# Designing a minibinder against Legionella 8-oxo-dGTP diphosphatase

The target is 8-oxo-dGTP diphosphatase from Legionella.

Target sequence: MKVAVAVITDARQRILITQRSQKTTHAGYWEFPGGKLEAGEEATLALIREIEEEVGLEVLHYTFLGEVNHTYSQHRVSLLIYHVDKFSGEAYPREGQMDLRWVDANSLQQFAFPAANLEIIKLLKKQHIIYR

Starting binder sequence: DDDADRARAARLARRFIAKLQRIGRRLRRPRSVVGVVERFDFRSRGRPRRAVIPVDPDADGRYRVKVPRRPLDGVRVPRRLVRALERIVAAAR

In silico complex, binder last:
Amino acid sequence: MKVAVAVITDARQRILITQRSQKTTHAGYWEFPGGKLEAGEEATLALIREIEEEVGLEVLHYTFLGEVNHTYSQHRVSLLIYHVDKFSGEAYPREGQMDLRWVDANSLQQFAFPAANLEIIKLLKKQHIIYR
Amino acid sequence: DDDADRARAARLARRFIAKLQRIGRRLRRPRSVVGVVERFDFRSRGRPRRAVIPVDPDADGRYRVKVPRRPLDGVRVPRRLVRALERIVAAAR
């Protein structure tokens, strides 16, 4: 299963995170916006679609950062991670997220993330995207 | 199949190719390849439509038009526009 994930940064280098809804696994955990690729869908189109659906932003620029592979209860998930540093619109929760925040990179450790999302944070540090 | 639709598609293709060439000149960095999302408004059979086209340079610095299966506005990019753009890009190299 493939999932497109966006690390969205604003002009202040803050990162957009959303809090999972009560009706999902890891309810109340925080995550980077994204979603599953549809059948035959290219990852960049999935990224653009999911970001608009979930937080209402129009992606303008994207850069592929890498892939994170993770296994959940015998299900393998491939997270395709993109940096989005240019967009239009104002972010708001559109799909029942409990909360949505722009946070400084140094504050990410204050939030509970599922294990796969912690791997994304490690990738961001390795790529020097956020802690520079 | 309307002559007006074909003429509109040709104008869009030329504008899109010019924009891709400008983007390519701006994105020639050795460490990263920045994708750009292009959005085009057009009419098909009298109805307004919007195409959403992500544009990546490939490893040799050429831009390729990808045919989106499901654009964000629910409208697929017309196949004849995609093919016309691909031919114009190929001929420009």
């Amino acid at each position: 299963m493939k999932v497109a994930v966006a690390v969205i940064t604003d002009a202040r280098q803050r990162i957009l995170i959303t809090q999972r809804s009560q009706k999902t696994t890891h309810a109340g955990y925080w995550e980077f916006p994204g979603g599953k690729l549809e059948a035959g869908e290219e990852a960049t189109l999935a990224l653009i679609r999911e970001i608009e659906e979930e937080v209402g932003l129009e992606v303008l620029h994207y850069t592929f950062l890498g892939e994170v592979n993770h296994t959940y209860s015998q299900h393998r998930v491939s997270l395709l991670i993109y940096h989005v540093d240019k967009f239009s619109g104002e972010a708001y929760p559109r799909e029942g997220q409990m909360d949505l925040r722009w946070v400084d990179a140094n504050s990410l450790q204050q939030f509970a993330f599922p294990a796969a999302n912690l791997e994304i944070i490690k990738l961001l540090k390795k790529q020097h995207i956020i802690y520079r | 199949d309307d002559d007006a639709d074909r003429a509109r598609a040709a104008r869009l293709a030329r504008r899109f190719i010019a924009k891709l060439q400008r983007i390519g000149r701006r994105l020639r960095r050795p460490r990263s390849v920045v994708g750009v999302v292009e959005r085009f408004d057009f009419r098909s059979r009298g109805r307004p439509r919007r195409a959403v086209i992500p544009v990546d340079p490939d490893a040799d610095g050429r831009y390729r038009v990808k045919v989106p299966r499901r654009p964000l506005d629910g409208v697929r990019v017309p196949r004849r526009l995609v093919r016309a753009l691909e031919r114009i890009v190929a001929a420009a190299r």

Every structure here, and every gain, loss or lack of change in binding, is computed rather than measured.

## Round 1

Q: What follows from mutating glycine 35 to asparagine in the binder's first strand and proline 48 to aspartate in its second?

A: Predicted binding is weaker. Neither this variant nor the starting design docks reliably, so contacts cannot explain the difference. The starting design remains the baseline.

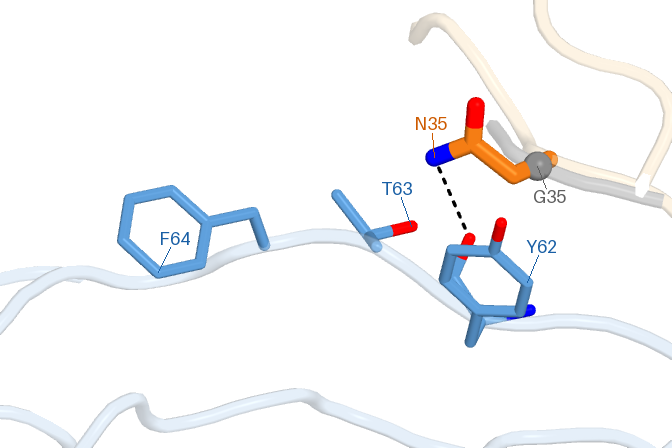
Glycine 35 to asparagine, with the old residue gray, the new one orange, and target Tyr62, Thr63 and Phe64 blue. Only one of the repeated predictions is pictured each time, with dashes for its possible hydrogen bonds; the discussion ignores those that don't recur across predictions.

## Round 2

Q: What about proline 54 to alanine, in the binder's second strand?

A: This is predicted to strengthen binding and becomes the baseline. The binder now has a defined pose, with Ala54 just brushing target Leu45, Ile48 and Tyr62. With so little contact, the benefit may come from relieving proline's constraint on the strand.

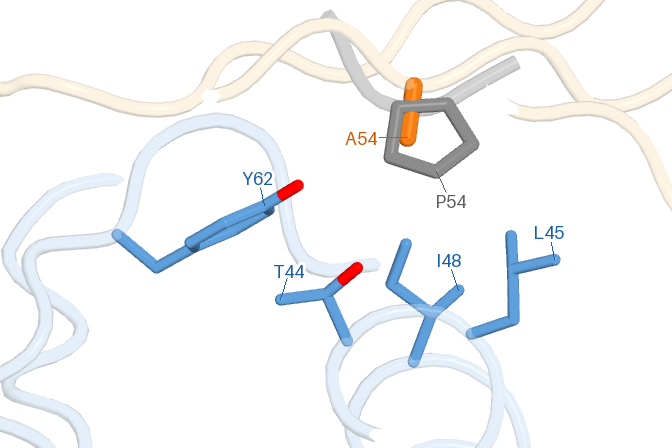
Proline 54 to alanine, with target Thr44, Leu45, Ile48 and Tyr62.

## Round 3

Q: How does the binder fare with valine 34 to threonine in its first strand and aspartate 56 to glutamate in its second?

A: Predicted binding is stronger, and both mutations carry forward. Thr34 rests against target His61, as valine does, and adds a hydrogen bond to target Thr63. Glu56 keeps aspartate's packing and hydrogen bond with target Tyr62 but loses the bond to target Thr44. This round cannot apportion the credit.

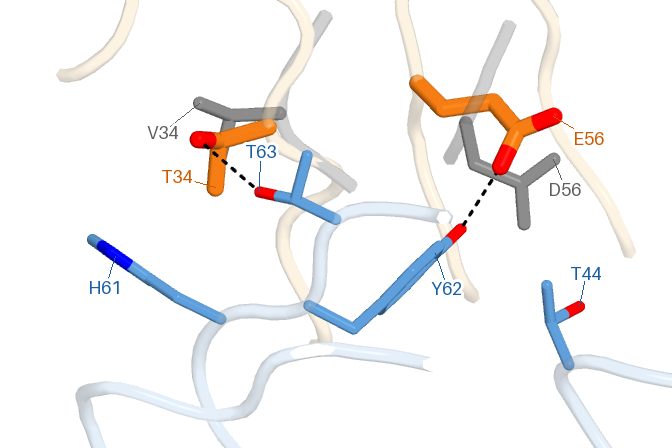
Valine 34 to threonine and aspartate 56 to glutamate, with target Thr44, His61, Tyr62 and Thr63.

## Round 4

Q: What happens with arginine 39 to asparagine in the binder's first strand and valine 67 to methionine in a loop?

A: Predicted binding is far weaker, with no dependable pose. In the baseline, Arg39 lies against target Glu58 and hydrogen-bonds to the target's Val59 backbone, while Val67 grazes target Leu45. Asparagine may lack the reach and charge for this acidic spot, though methionine could also contribute.

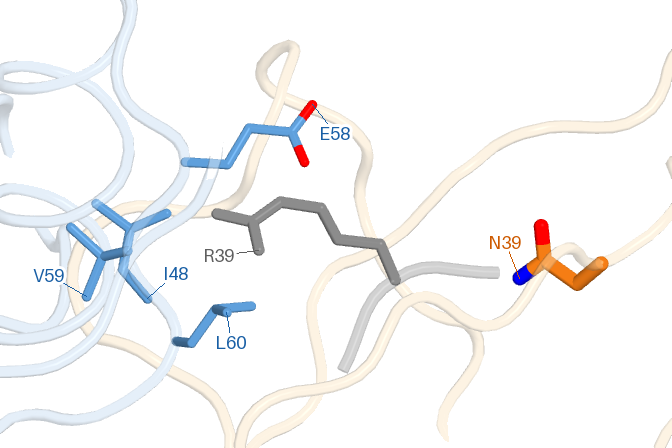
Arginine 39 to asparagine, overlaid on the earlier pose, with target Ile48, Glu58, Val59 and Leu60.

## Round 5

Q: And valine 33 to proline, in a binder loop, together with glycine 35 to asparagine?

A: The pair is predicted to weaken binding greatly. Pro33 loses valine's faint contact with target Tyr62 and Thr63. Asn35 touches target Tyr62 and bonds to its backbone, but glycine's backbone-to-backbone hydrogen bond is gone, as is binder Thr34's bond to target Thr63. Disturbed strand pairing probably outweighs a new salt bridge from binder Arg50 to target Glu52.

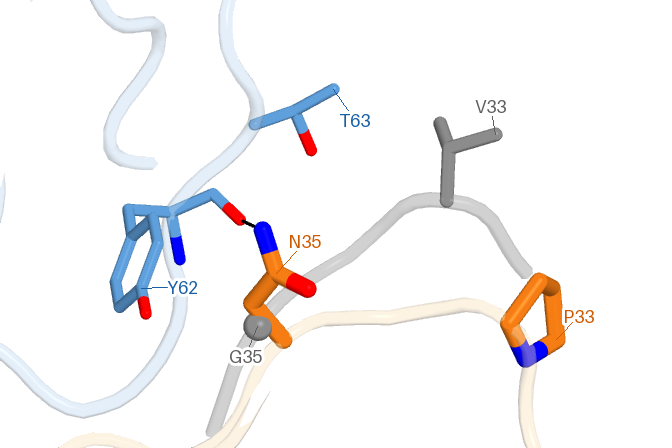
Valine 33 to proline and glycine 35 to asparagine, with target Tyr62 and Thr63.

## Round 6

Q: What do threonine 34 to glutamine and glycine 35 to tryptophan do in the binder's first strand?

A: Predicted binding is much weaker, and the pose becomes uncertain. The original residues contact target His61, Tyr62 and Thr63. A bulky indole may not fit where the backbones meet, although glutamine's effect is not separated out.

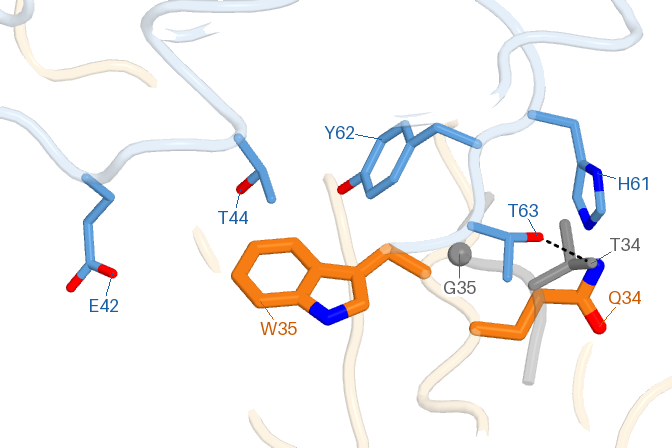
Threonine 34 to glutamine and glycine 35 to tryptophan, with target His61, Tyr62 and Thr63.

## Round 7

Q: What is the effect of valine 67 to leucine, in a binder loop?

A: It is predicted to weaken binding. Either side chain only skims target Leu45, and binder Arg69 gains packing against target Gly40, so the contacts leave the decline unexplained.

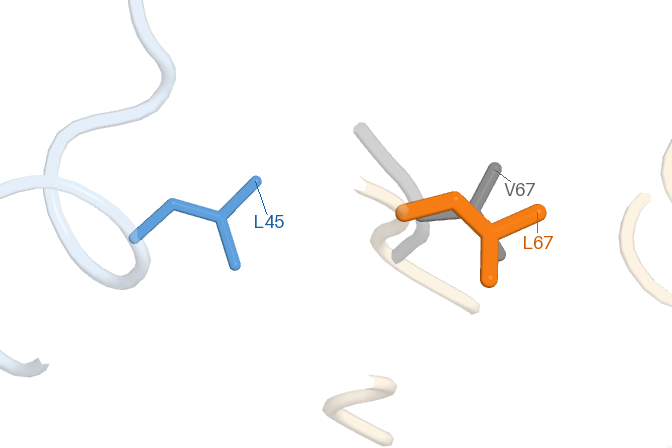
Valine 67 to leucine, with target Leu45.

## Round 8

Q: How about glutamate 56 to isoleucine, in the binder's second strand?

A: Predicted binding is far weaker, and no reliable pose emerges. Glu56 both leans on and hydrogen-bonds to target Tyr62. Isoleucine's side chain cannot make that bond, which suggests that this spot needs a polar partner.

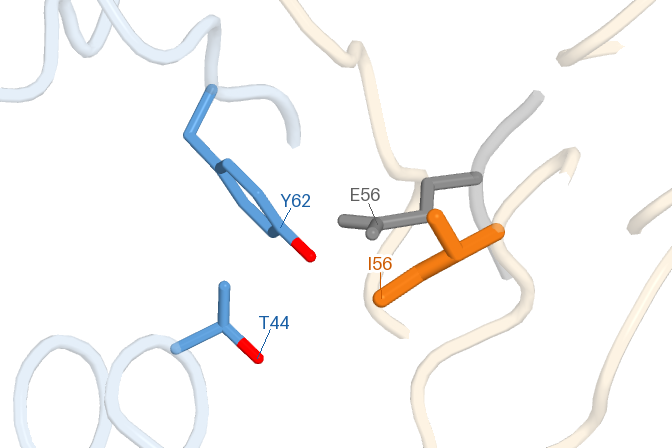
Glutamate 56 to isoleucine, with target Thr44 and Tyr62.

## Round 9

Q: What comes of valine 37 to arginine in the binder's first strand, plus arginine 69 to tyrosine in a loop?

A: They are predicted to weaken binding sharply, leaving the pose unresolved. Val37 nestles among target Ile48, Val59, Leu60 and Tyr62 and pairs with Leu60's backbone, whereas Arg69 hardly reaches target Gly40. A long, charged side chain in that hydrophobic patch is the likelier cause.

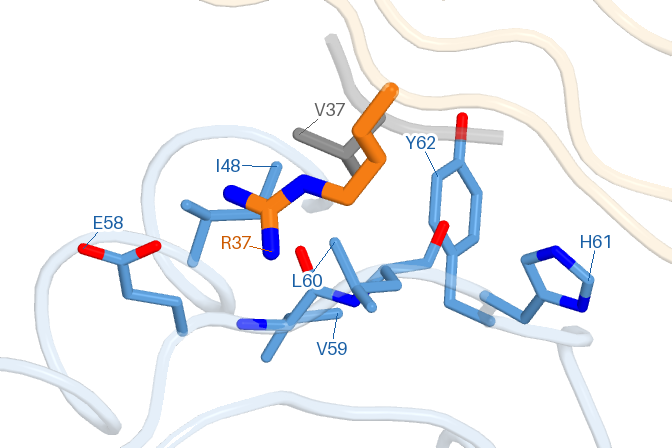
Valine 37 to arginine, overlaid on the earlier pose, with target Ile48, Val59, Leu60 and Tyr62.

## Round 10

Q: What does glycine 35 to asparagine do alone in the current baseline?

A: Predicted binding is far weaker. The binder no longer docks convincingly, so its backbone bond to target Tyr62 is not recovered. This isolates the mutation: close strand pairing probably depends on glycine's small size or backbone freedom.

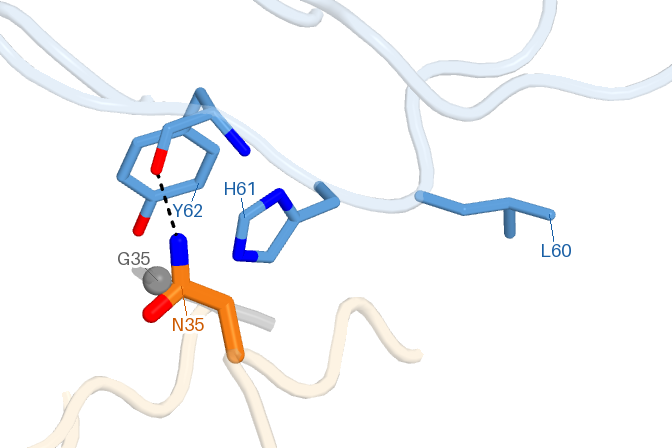
Glycine 35 to asparagine, with target Leu60, His61 and Tyr62.

## Round 11

Q: How does the binder's first strand respond to glycine 35 to methionine with valine 36 to lysine?

A: Much weaker binding is predicted, without a settled pose. In the baseline, Gly35 pairs with target Tyr62 and Val36 sits against target His61. Lysine may share the blame, but every variant replacing Gly35 fares worse.

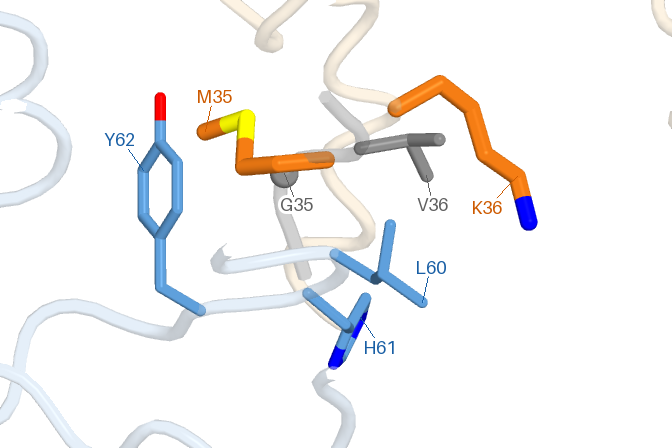
Glycine 35 to methionine and valine 36 to lysine, with target Leu60, His61 and Tyr62.

## Round 12

Q: What about alanine 54 to valine, in the binder's second strand?

A: Predicted binding is weaker. Ala54 by now lies against target Tyr62, and so does valine, so the contacts give no clear reason. A branched side chain may fit less comfortably.

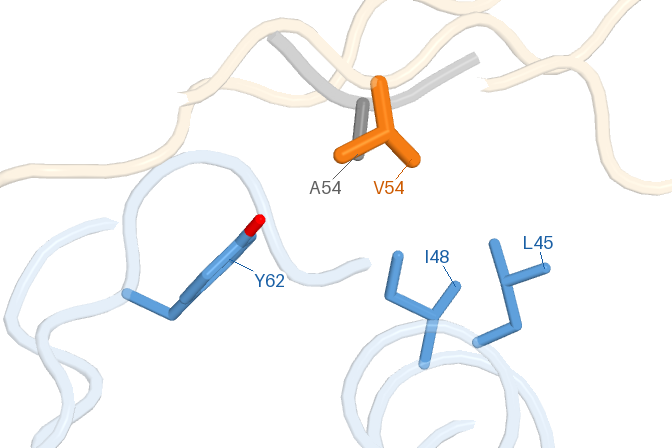
Alanine 54 to valine, with target Leu45, Ile48 and Tyr62.

## Round 13

Q: What if the binder combines valine 37 to isoleucine with arginine 69 to tyrosine?

A: The combination is predicted to weaken binding. Ile37 preserves valine's hydrophobic contacts and backbone bond to target Leu60, while Tyr69 loses the light touch on target Gly40. Either could be responsible. Since round 9 shares Tyr69 and fares much worse, isoleucine appears better tolerated than arginine at position 37.

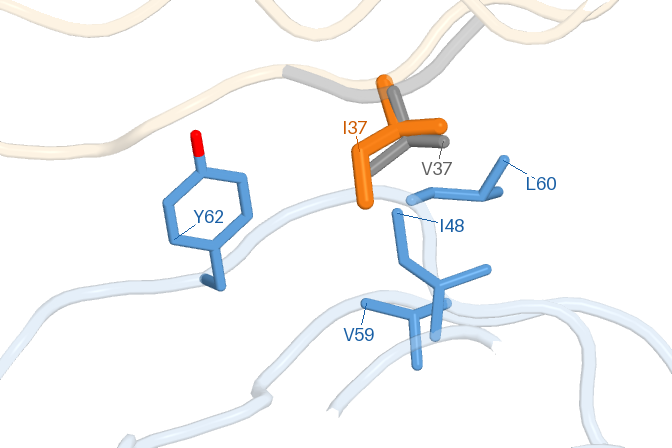
Valine 37 to isoleucine, with target Ile48, Val59, Leu60 and Tyr62.

## Round 14

Q: What follows from reverting the binder's glutamate 56 to aspartate?

A: Predicted binding is weaker, so Glu56 stays. Both acids touch and hydrogen-bond to target Tyr62. Glutamate's extra methylene may allow better geometry, though the contacts do not distinguish them.

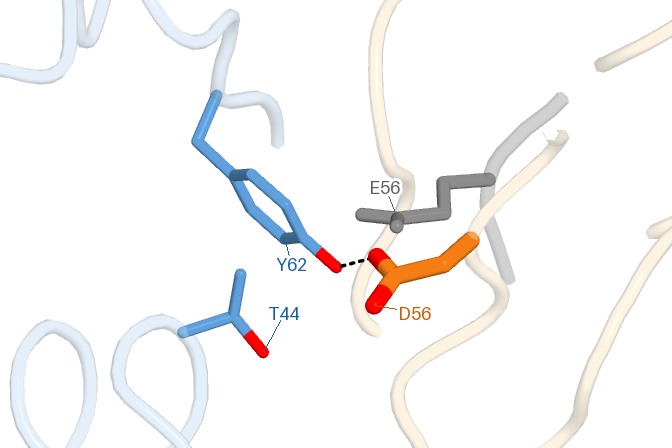
Glutamate 56 to aspartate, with target Thr44 and Tyr62.

## Round 15

Q: What happens with threonine 34 to valine in the binder's first strand and proline 57 to valine in its second?

A: Predicted binding is far stronger, and this becomes the baseline. Val34 gives up threonine's packing on target His61 and bond to target Thr63, only grazing target Tyr62 and Thr63. Neither residue at position 57 makes lasting target contact.

Elsewhere, binder Val33 gains a backbone-to-backbone bond with target Phe64, binder Arg29 bonds to target Gln127, and binder Arg69 settles against target Gly40, while binder Ala54 loses its packing on target Tyr62. Removing proline may let the sheet adjust and extend its pairing, but neither mutation is tested alone.

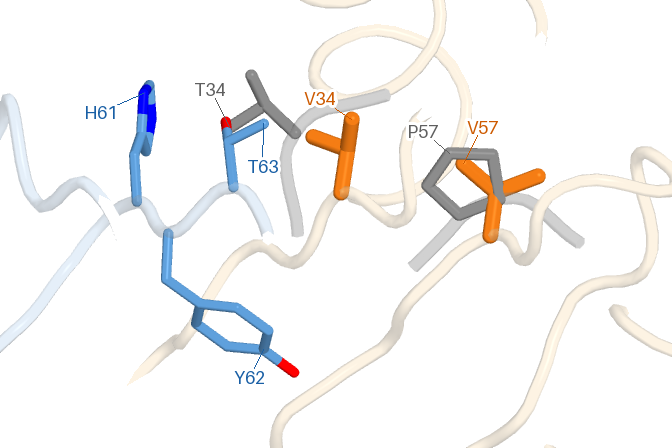
Threonine 34 to valine and proline 57 to valine, with target His61, Tyr62 and Thr63.

## Round 16

Q: What is the effect of arginine 29 to alanine, in a binder loop?

A: Predicted binding is essentially unchanged, and the baseline keeps Arg29. Alanine loses the hydrogen bond to target Gln127, which suggests that this bond contributes little.

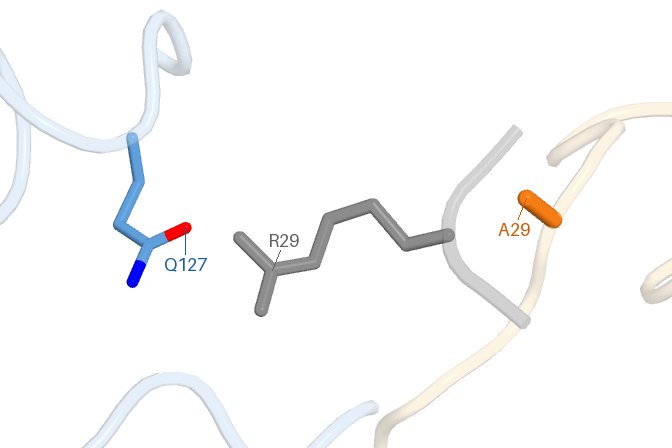
Arginine 29 to alanine, with target Gln127.

## Round 17

Q: How does the binder fare with valine 37 to leucine and glutamate 56 to methionine?

A: These strand mutations are predicted to weaken binding severely, and no trustworthy pose remains. Leucine may fit valine's hydrophobic patch poorly, and methionine is ill suited to replace Glu56's hydrogen bonds, now to both target Thr44 and Tyr62. Their effects cannot be separated.

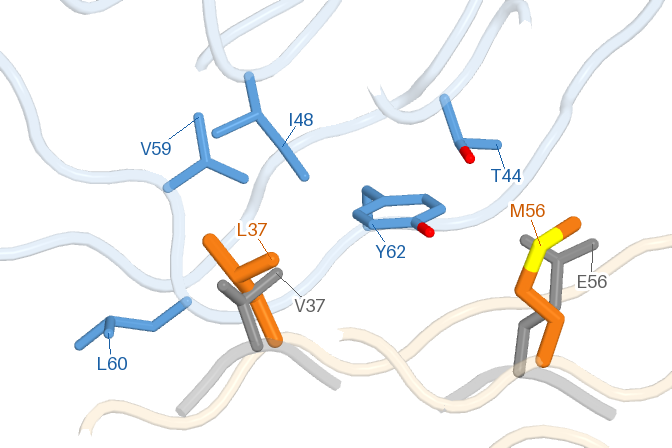
Valine 37 to leucine and glutamate 56 to methionine, with target Thr44, Ile48, Val59, Leu60 and Tyr62.

## What this target wants from a binder

The best design comes from round 15, with far stronger predicted binding than the start. It carries proline 54 to alanine, aspartate 56 to glutamate and proline 57 to valine.

Final binder sequence: DDDADRARAARLARRFIAKLQRIGRRLRRPRSVVGVVERFDFRSRGRPRRAVIAVEVDADGRYRVKVPRRPLDGVRVPRRLVRALERIVAAAR

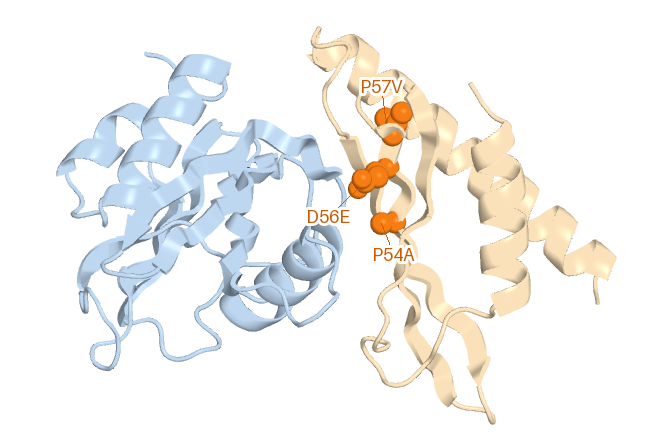
The final complex, with the target pale blue, the binder pale orange, and side chains that differ from the start as orange spheres.

The predictions favor a binder that pairs backbones with the target's strand: binder Val33, Gly35 and Val37 bond to target Phe64, Tyr62 and Leu60, respectively. They favor glycine at binder position 35 and a compact hydrophobic residue at 37, facing target Ile48, Val59, Leu60 and Tyr62. Binder position 54 does best with alanine, and 56 with glutamate, which accepts hydrogen bonds from target Thr44 and Tyr62.

Around this core, binder Ile23 and Val36 rest on target His61, and binder Pro68 on target Leu45. Basic side chains meet the target's acids: binder Arg39 and Arg50 at target Glu58, binder Arg64 and Lys66 at target Glu42, and binder Arg70 at target Glu38. None of these surrounding positions is tested individually.

The predictions argue against larger residues at binder position 35, arginine at 37, nonpolar side chains at 56, and proline at 54 and possibly 57.